# A helical minibinder against a tetratricopeptide repeat protein

A tryptophan near the end of the target chain lay among phenylalanines of the starting binder. The target was a tetratricopeptide repeat-containing protein from Actinomycetes, and the binder a 94-residue, three-helix minibinder. All structures and effects on binding described here were computed, not measured.

Target sequence: MRGWAEYHWAVLLDNIGEDPAGALPRYETALDIATRTGDGYFESYIIRHLAPHREPAERIATLRRSLHLRAALGARPQTVAAQALLADNLPEDDPERAELIRTLRPGAEELGIGWLVPDN

Starting binder: SREAERVIRELFRLFGATSNPTPEELEEVERAYREFFRLLKRVLRRLVEVGQSLSSPEEERIPRELREEADWFDDYADFFEVNLARWRREVAAQ

Co-folded model of the target and the binder:
């Protein structure tokens, strides 16, 4: 429970831009808890929000891990969001980007969020 | 909750209306997102308050249910933040 409270407080600080630096320790506390408890679903949320704070190569690796965790758990709406976000962080001509878009499109359309599909 | 549904539907409508936003369309989405986030902030603050006051095993189940509600809001926020970042970049490139 405390882990989710720390995570949500961090999202509040980070997402409205009032104190993104202050968000980081709370994300790290939440991640430590998720790791110790083996909570892959929780971890996928935390690291998705940590990714923008990282250098490009580490950011991509982190987003890929978040996608993997969500997909392995069968969290379909969260998987679609993770696919779109990862695609947005890859070069336009990257084959991985094209595959992500191809794969996420049917799911996004079925969920009524077709606008989330990246432009080709 | 009814307020949240209205704002979520408005964001879906705005995002679905175009893939090439004008500065005016971006501003409209920014306003709707600030309203959505204000509502989400209310849920998140409740979760933090409950998490800080837990003292028994029965309370663990209650926080789980509240957490699941917050996850529902977080999923929508995730969708909106991804596309809002795109709109900001698109308009800035104009």
């Amino acid at each position: 429970m405390r882990g989710w409270a720390e995570y949500h407080w961090a999202v509040l600080l980070d997402n409205i831009g009032e104190d993104p630096a202050g968000a980081l320790p709370r994300y790290e506390t939440a991640l430590d808890i998720a790791t110790r408890t083996g909570d892959g679903y929780f971890e996928s949320y935390i690291i998705r929000h940590l990714a923008p704070h990282r250098e490009p190569a580490e950011r991509i690796a982190t987003l890929r891990r978040s996608l993997h965790l969500r997909a392995a758990l069968g969290a379909r709406p969260q998987t679609v969001a993770a696919q779109a976000l990862l695609a947005d962080n890859l070069p336009e001509d990257d084959p991985e980007r094209a595959e992500l878009i191809r794969t996420l499109r049917p799911g996004a359309e079925e969920l009524g969020i077709g606008w989330l599909v990246p432009d080709n | 909750s009814r307020e949240a549904e209205r704002v979520i539907r408005e964001l879906f409508r705005l995002f679905g209306a175009t893939s090439n936003p004008t500065p005016e369309e971006l501003e409209e989405v920014e306003r709707a997102y600030r309203e959505f986030f204000r509502l989400l902030k209310r849920v998140l603050r409740r979760l933090v308050e409950v998490g800080q006051s837990l003292s028994s095993p029965e309370e663990e189940r209650i926080p789980r249910e509240l957490r699941e509600e917050a996850d529902w809001f977080d999923d929508y926020a995730d969708f909106f933040e991804v596309n809002l970042a795109r709109w900001r970049r698109e308009v800035a490139a104009q």

Each mutant was made from the running best, initially the starting binder. Residues belong to the binder unless marked as the target's.

## 1. F15→W and P63→V

With F15→W and P63→V in place, the target was predicted to be engaged far worse than by the running best. F15, in helix 1, had rested against target W115, while P63, in helix 3, had no stable contact. The mutant could not be placed reliably, so crowding by the larger ring is only a possible cause.

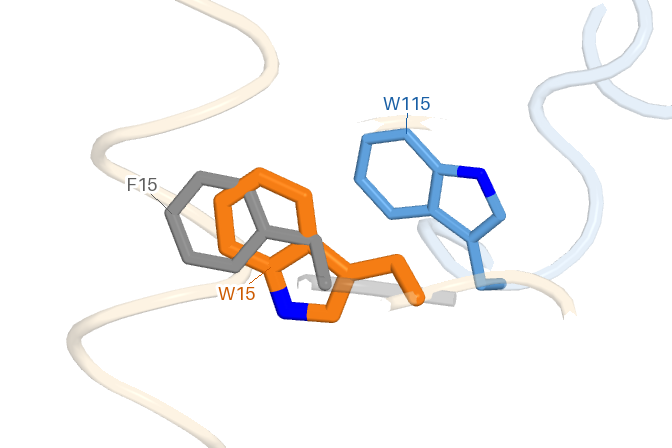
F15→W beside target W115, with the old side chain gray, the new one orange and the target blue. Dashes in these pictures mark polar contacts in a single prediction; a bond that most other predictions lack is treated as absent in the text.

## 2. G51→Y and D71→Q

The G51→Y, D71→Q variant was modelled as engaging the target more strongly than the running best did. In helix 2, glycine had only grazed target M1, whereas tyrosine lay against target R2, A5 and W9 and hydrogen-bonded to target E6. Q71, in helix 3, kept the contact with target W4 and added a hydrogen bond to target Y41. Either longer side chain may have helped by reaching unused surface. Both were carried forward.

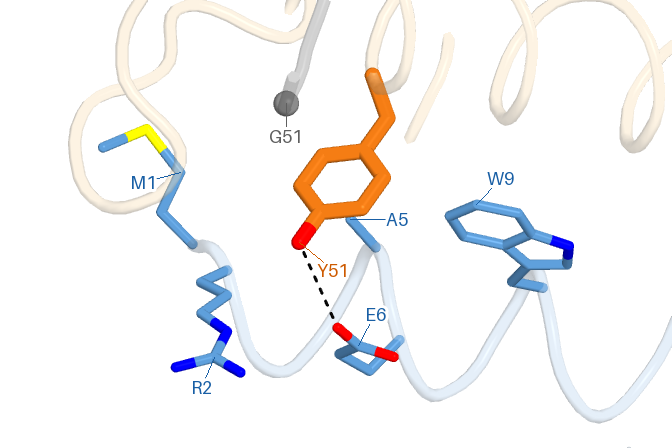
G51→Y with target M1, R2, A5, E6 and W9.

## 3. D75→V and R86→D

D75→V with R86→D, compared with the running best, was predicted to reduce affinity greatly. In helix 3, D75 had hydrogen-bonded to target Y45 and Q78, while R86 formed a salt bridge with target D88 and bonded to the backbone of target L116. No reliable complex emerged, but valine's side chain cannot hydrogen-bond, and aspartate would probably repel target D88.

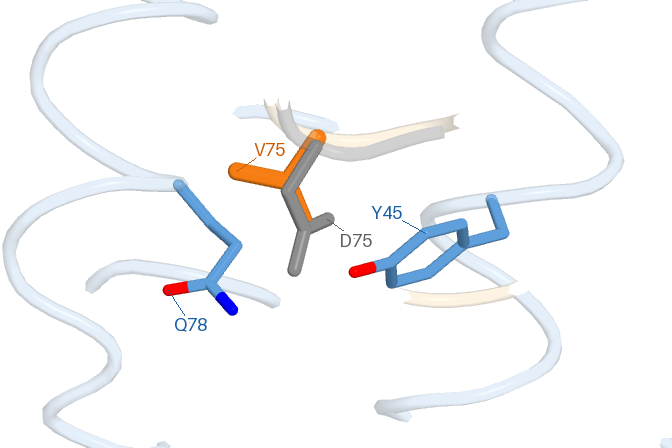
D75→V with target Y45 and Q78.

## 4. F12→Y and E59→L

Judged against the running best, F12→Y with E59→L conferred essentially no change in predicted binding. Either ring at position 12 in helix 1 met target I113 and W115, suggesting that the hydroxyl added little. Position 59 exchanged a glancing contact with target M1 for packing against target R2. Neither substitution was kept.

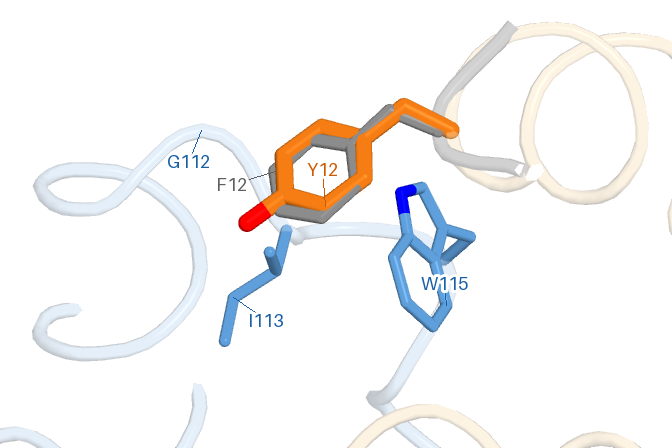
F12→Y with target G112, I113 and W115.

## 5. R67→F and R86→I

With R67→F and R86→I in place, predicted engagement was far worse than for the running best. R67, in helix 3, had leaned on target W4. Isoleucine could reproduce neither R86's salt bridge to target D88 nor its hydrogen bond to target L116. That loss is a plausible cause, although the mutant's position on the target was uncertain.

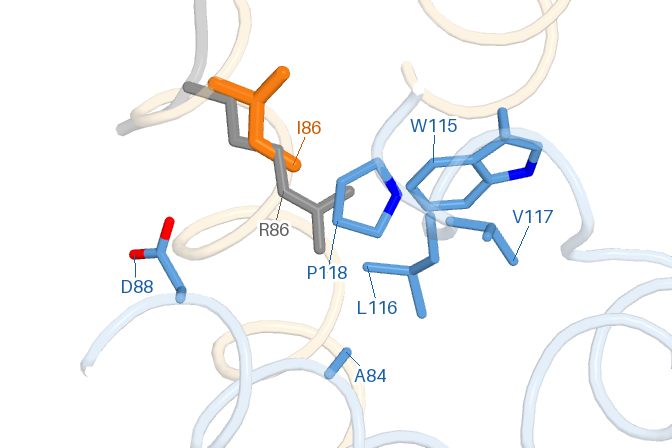
R86→I with target residues including D88, L116 and P118.

## 6. D78→Y and V82→M

The D78→Y, V82→M variant was predicted to engage the target far less strongly than the running best did. In helix 3, D78 had formed salt bridges with target R48 and R70; tyrosine lay against target L85 instead. V82 had nestled among target A84, L85 and L116, whereas methionine merely brushed target D88. F79 also lost target P77 and I113, so both charge pairing and nonpolar fit seem to have suffered.

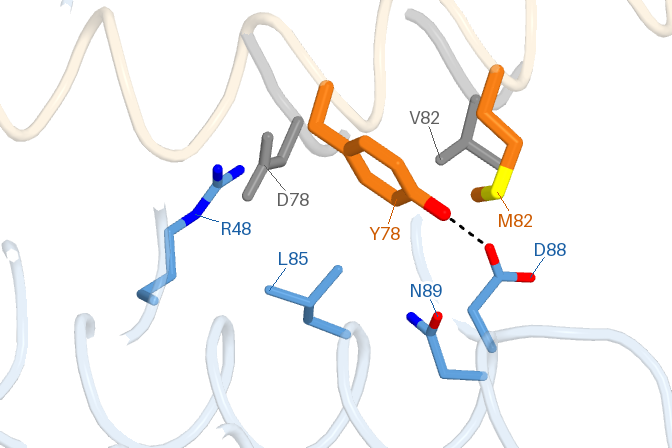
D78→Y and V82→M with target R48, L85, D88 and N89, the old binder laid onto the new pose.

## 7. F37→R and D78→E

F37→R with D78→E, compared with the running best, was predicted to enhance affinity. In helix 2, F37's packing against target N15 gave way to a hydrogen bond from arginine to that residue's backbone. E78 preserved the salt bridges to target R48 and R70 and also reached target A81. Either the polar bond or the longer acid could explain the gain, and both substitutions were carried forward.

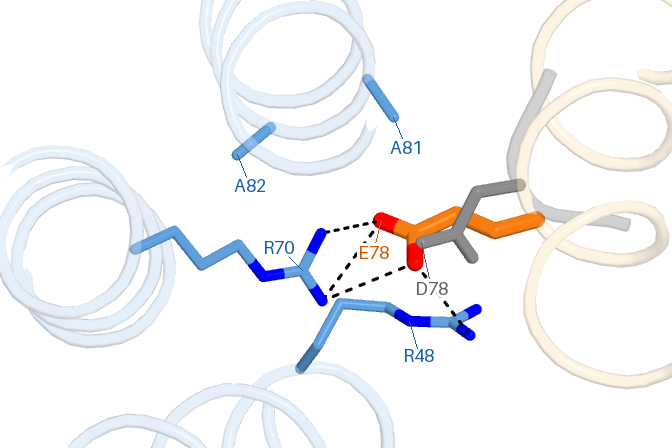
D78→E with target R48, R70, A81 and A82.

## 8. L40→Q and R45→D

Judged against the running best, L40→Q with R45→D conferred improved predicted binding. Before and after, these helix 2 positions behaved alike: 40 touched target I16, and 45 scarcely reached target L12. Nearby, R37 traded its hydrogen bond for contact with target I16. The contacts do not explain the gain. Both substitutions were kept.

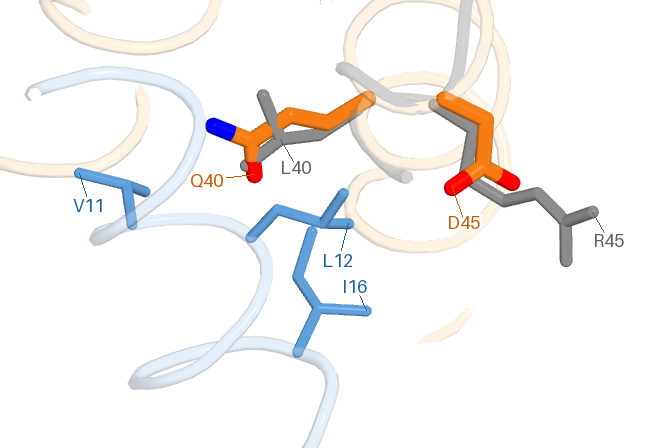
L40→Q and R45→D with target V11, L12 and I16.

## 9. E59→P and E81→P

With E59→P and E81→P in helix 3, the target was predicted to be engaged worse than by the running best. By now E59 contacted target M1, R2 and W4, hydrogen-bonding to the backbone of the last; proline retained only target M1. P81 gave up a salt bridge to target R48 and a hydrogen bond to target N15. Proline, lacking a backbone NH, may also have strained the helix.

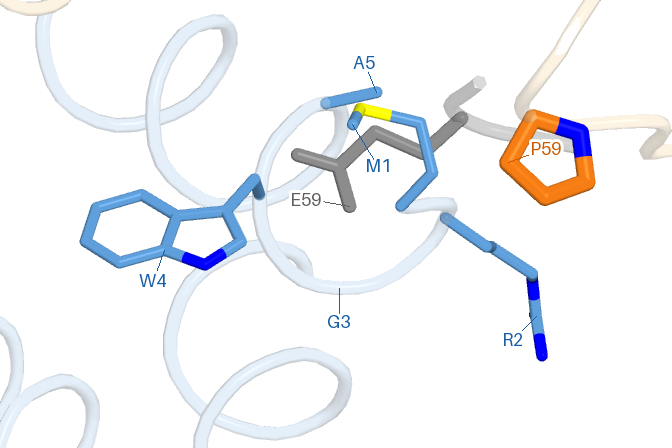
E59→P with target M1, R2, G3, W4 and A5.

## 10. L44→M and R86→F

The L44→M, R86→F variant was modelled as engaging the target far less strongly than the running best did. M44, in helix 2, kept leucine's contacts with target H8 and L12 and added target V11. F86, however, lost hold of target D88, L116 and P118, making it the likelier cause. R89 took up a salt bridge with target D88, apparently an insufficient replacement.

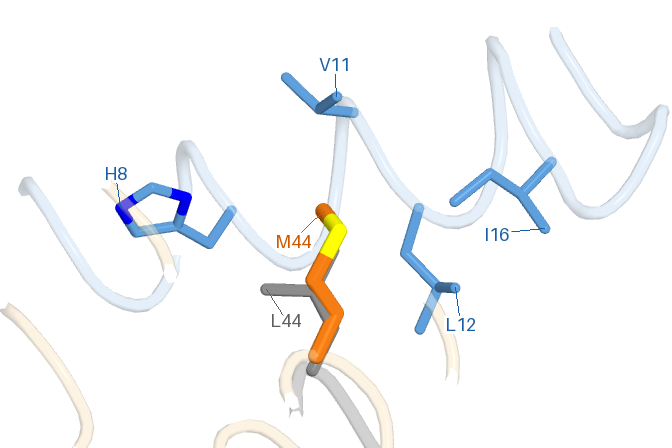
L44→M with target H8, V11, L12 and I16.

## 11. D74→N and F79→Y

D74→N with F79→Y, compared with the running best, was predicted to roughly preserve affinity. In helix 3, N74 maintained the hydrogen bond to target Y7, suggesting that charge was dispensable there. Y79 stayed against target A81, I113 and W115 and bonded to the backbone of target P77, with no evident net benefit. Neither substitution was kept.

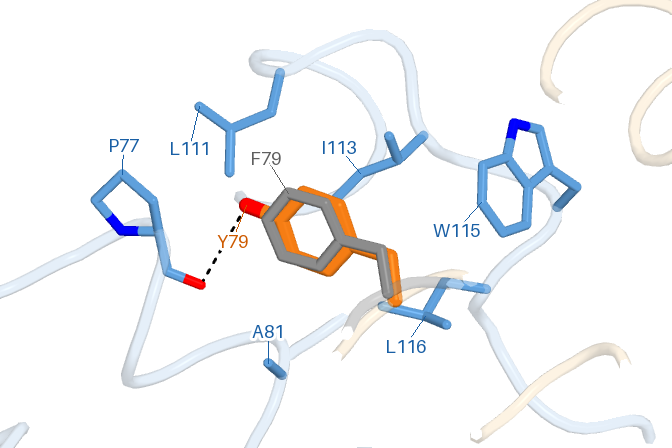
F79→Y with target P77, A81, L111, I113, W115 and L116.

## 12. P63→L and R67→I

Judged against the running best, P63→L with R67→I conferred improved binding in the prediction. Neither helix 3 position had a lasting contact in the running best. L63 now reached target M1, and I67 met target M1, W4 and A5, while E60 and R64 also closed on target M1. The aliphatic side chains probably buried nonpolar surface at the target's N-terminus. Both were carried forward.

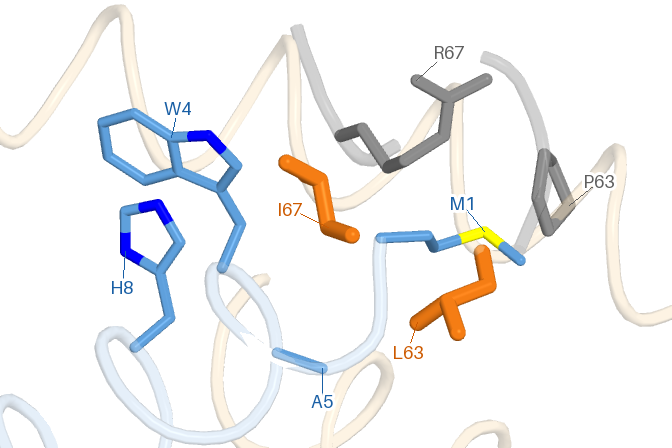
R67→I and P63→L with target M1, W4, A5 and H8.

## 13. A70→S and E81→Q

With A70→S and E81→Q in place, the target was predicted to be engaged about as well as by the running best. Serine, in helix 3, sat against target H8 as alanine had. Q81 lost the salt bridge to target R48, perhaps at little cost because E78 still paired with that arginine. Neither substitution was kept.

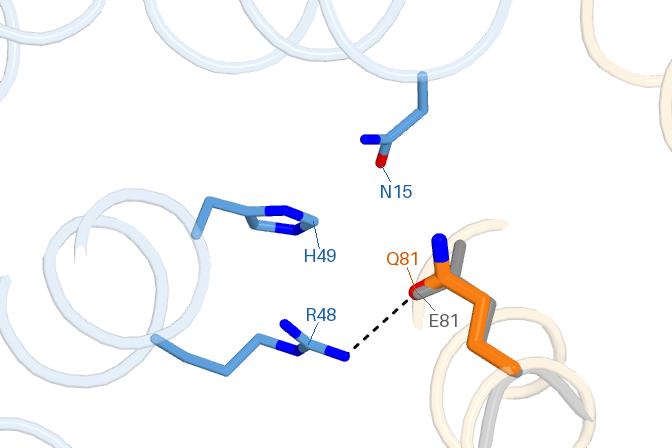
E81→Q with target N15, R48 and H49.

## 14. F12→I and V48→I

The F12→I, V48→I variant was computed to engage the target about as strongly as the running best did. I12 held target I113 but lost target W115, while I48, in helix 2, kept target W9 and added target L12. The changes may have offset each other, or each mattered little. The running best stood.

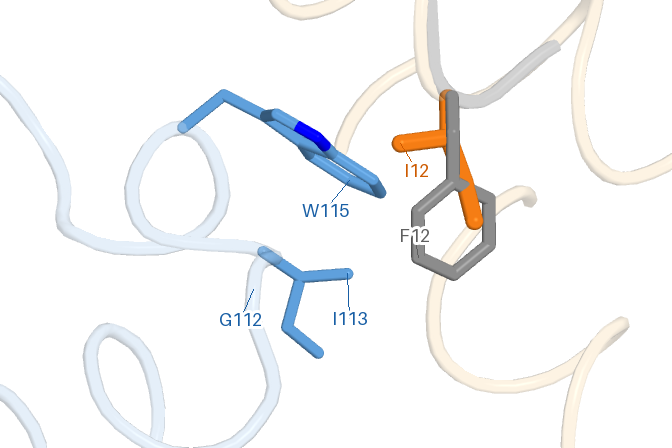
F12→I with target G112, I113 and W115.

## 15. Y51→Q and L63→P

Y51→Q with L63→P, compared with the running best, was predicted to reduce affinity. Glutamine still met target A5 and W9, bonding to the former's backbone, but lost tyrosine's contact with target R2 and hydrogen bond to target E6. Restoring P63 removed a contact with target M1. Both substitutions thinned the coverage of the target's N-terminus, a likely reason for the decline.

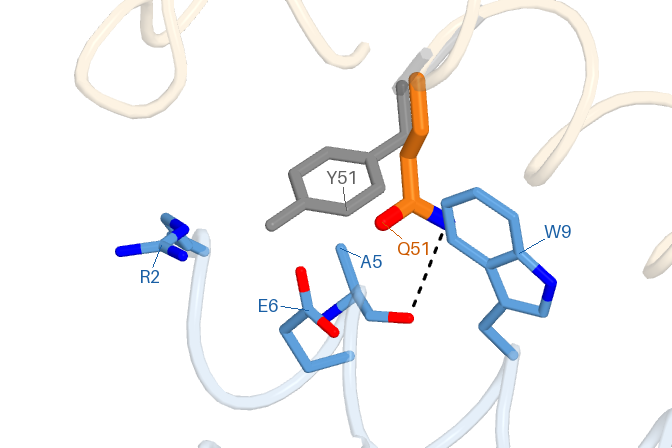
Y51→Q with target R2, A5, E6 and W9.

## 16. E78→S and F79→P

Judged against the running best, E78→S with F79→P conferred greatly diminished predicted binding. Short, neutral serine forfeited the salt bridges to target R48 and R70. P79 kept most of phenylalanine's partners but lost target I113, and D75 no longer bonded to target Q78. Lost charge pairing and a distorted helix 3 could both have contributed.

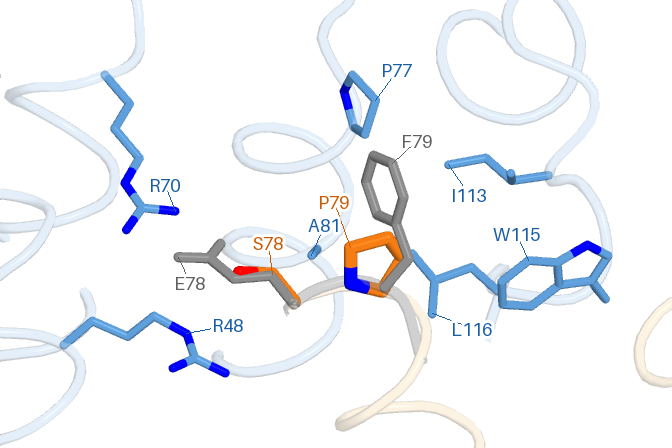
F79→P and E78→S with target R48, R70, P77, A81, I113, W115 and L116.

## The resulting design and the target's preferences

The overall best was mutant 12, predicted to bind far better than the starting binder, with a confidently modelled interface. It carried F37→R, L40→Q, R45→D, G51→Y, P63→L, R67→I, D71→Q and D78→E.

Final binder: SREAERVIRELFRLFGATSNPTPEELEEVERAYREFRRLQKRVLDRLVEVYQSLSSPEEERILRELIEEAQWFDDYAEFFEVNLARWRREVAAQ

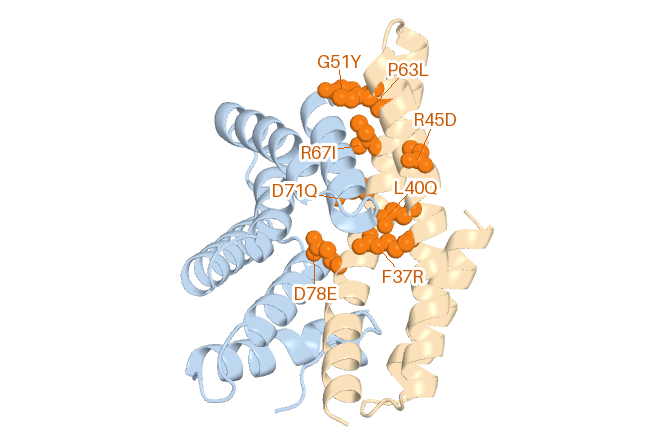
The final complex, with the target pale blue, the binder pale orange and side chains that differ from the start as orange spheres.

Because substitutions came in pairs, individual roles remain inferences. The predictions favor complementary charges along helix 3: an acid at 78 facing target R48 and R70, and arginine at 86 facing target D88. They also favor an aromatic ring at 79 and compact V82 on the nonpolar patch around target W115 and L116, flanked by F15, with Q71 and D75 supplying hydrogen bonds around target Y45. At the target's N-terminus, they favor tyrosine at 51 and aliphatic side chains at 63 and 67.

Positions 12, 48, 70, 74 and 81 tolerated conservative changes. The predictions argue against removing the charge at 78 or 86, introducing proline into helix 3 or uncovering the target's N-terminus and, less certainly, against valine at 75 or extra bulk at 15 and 82.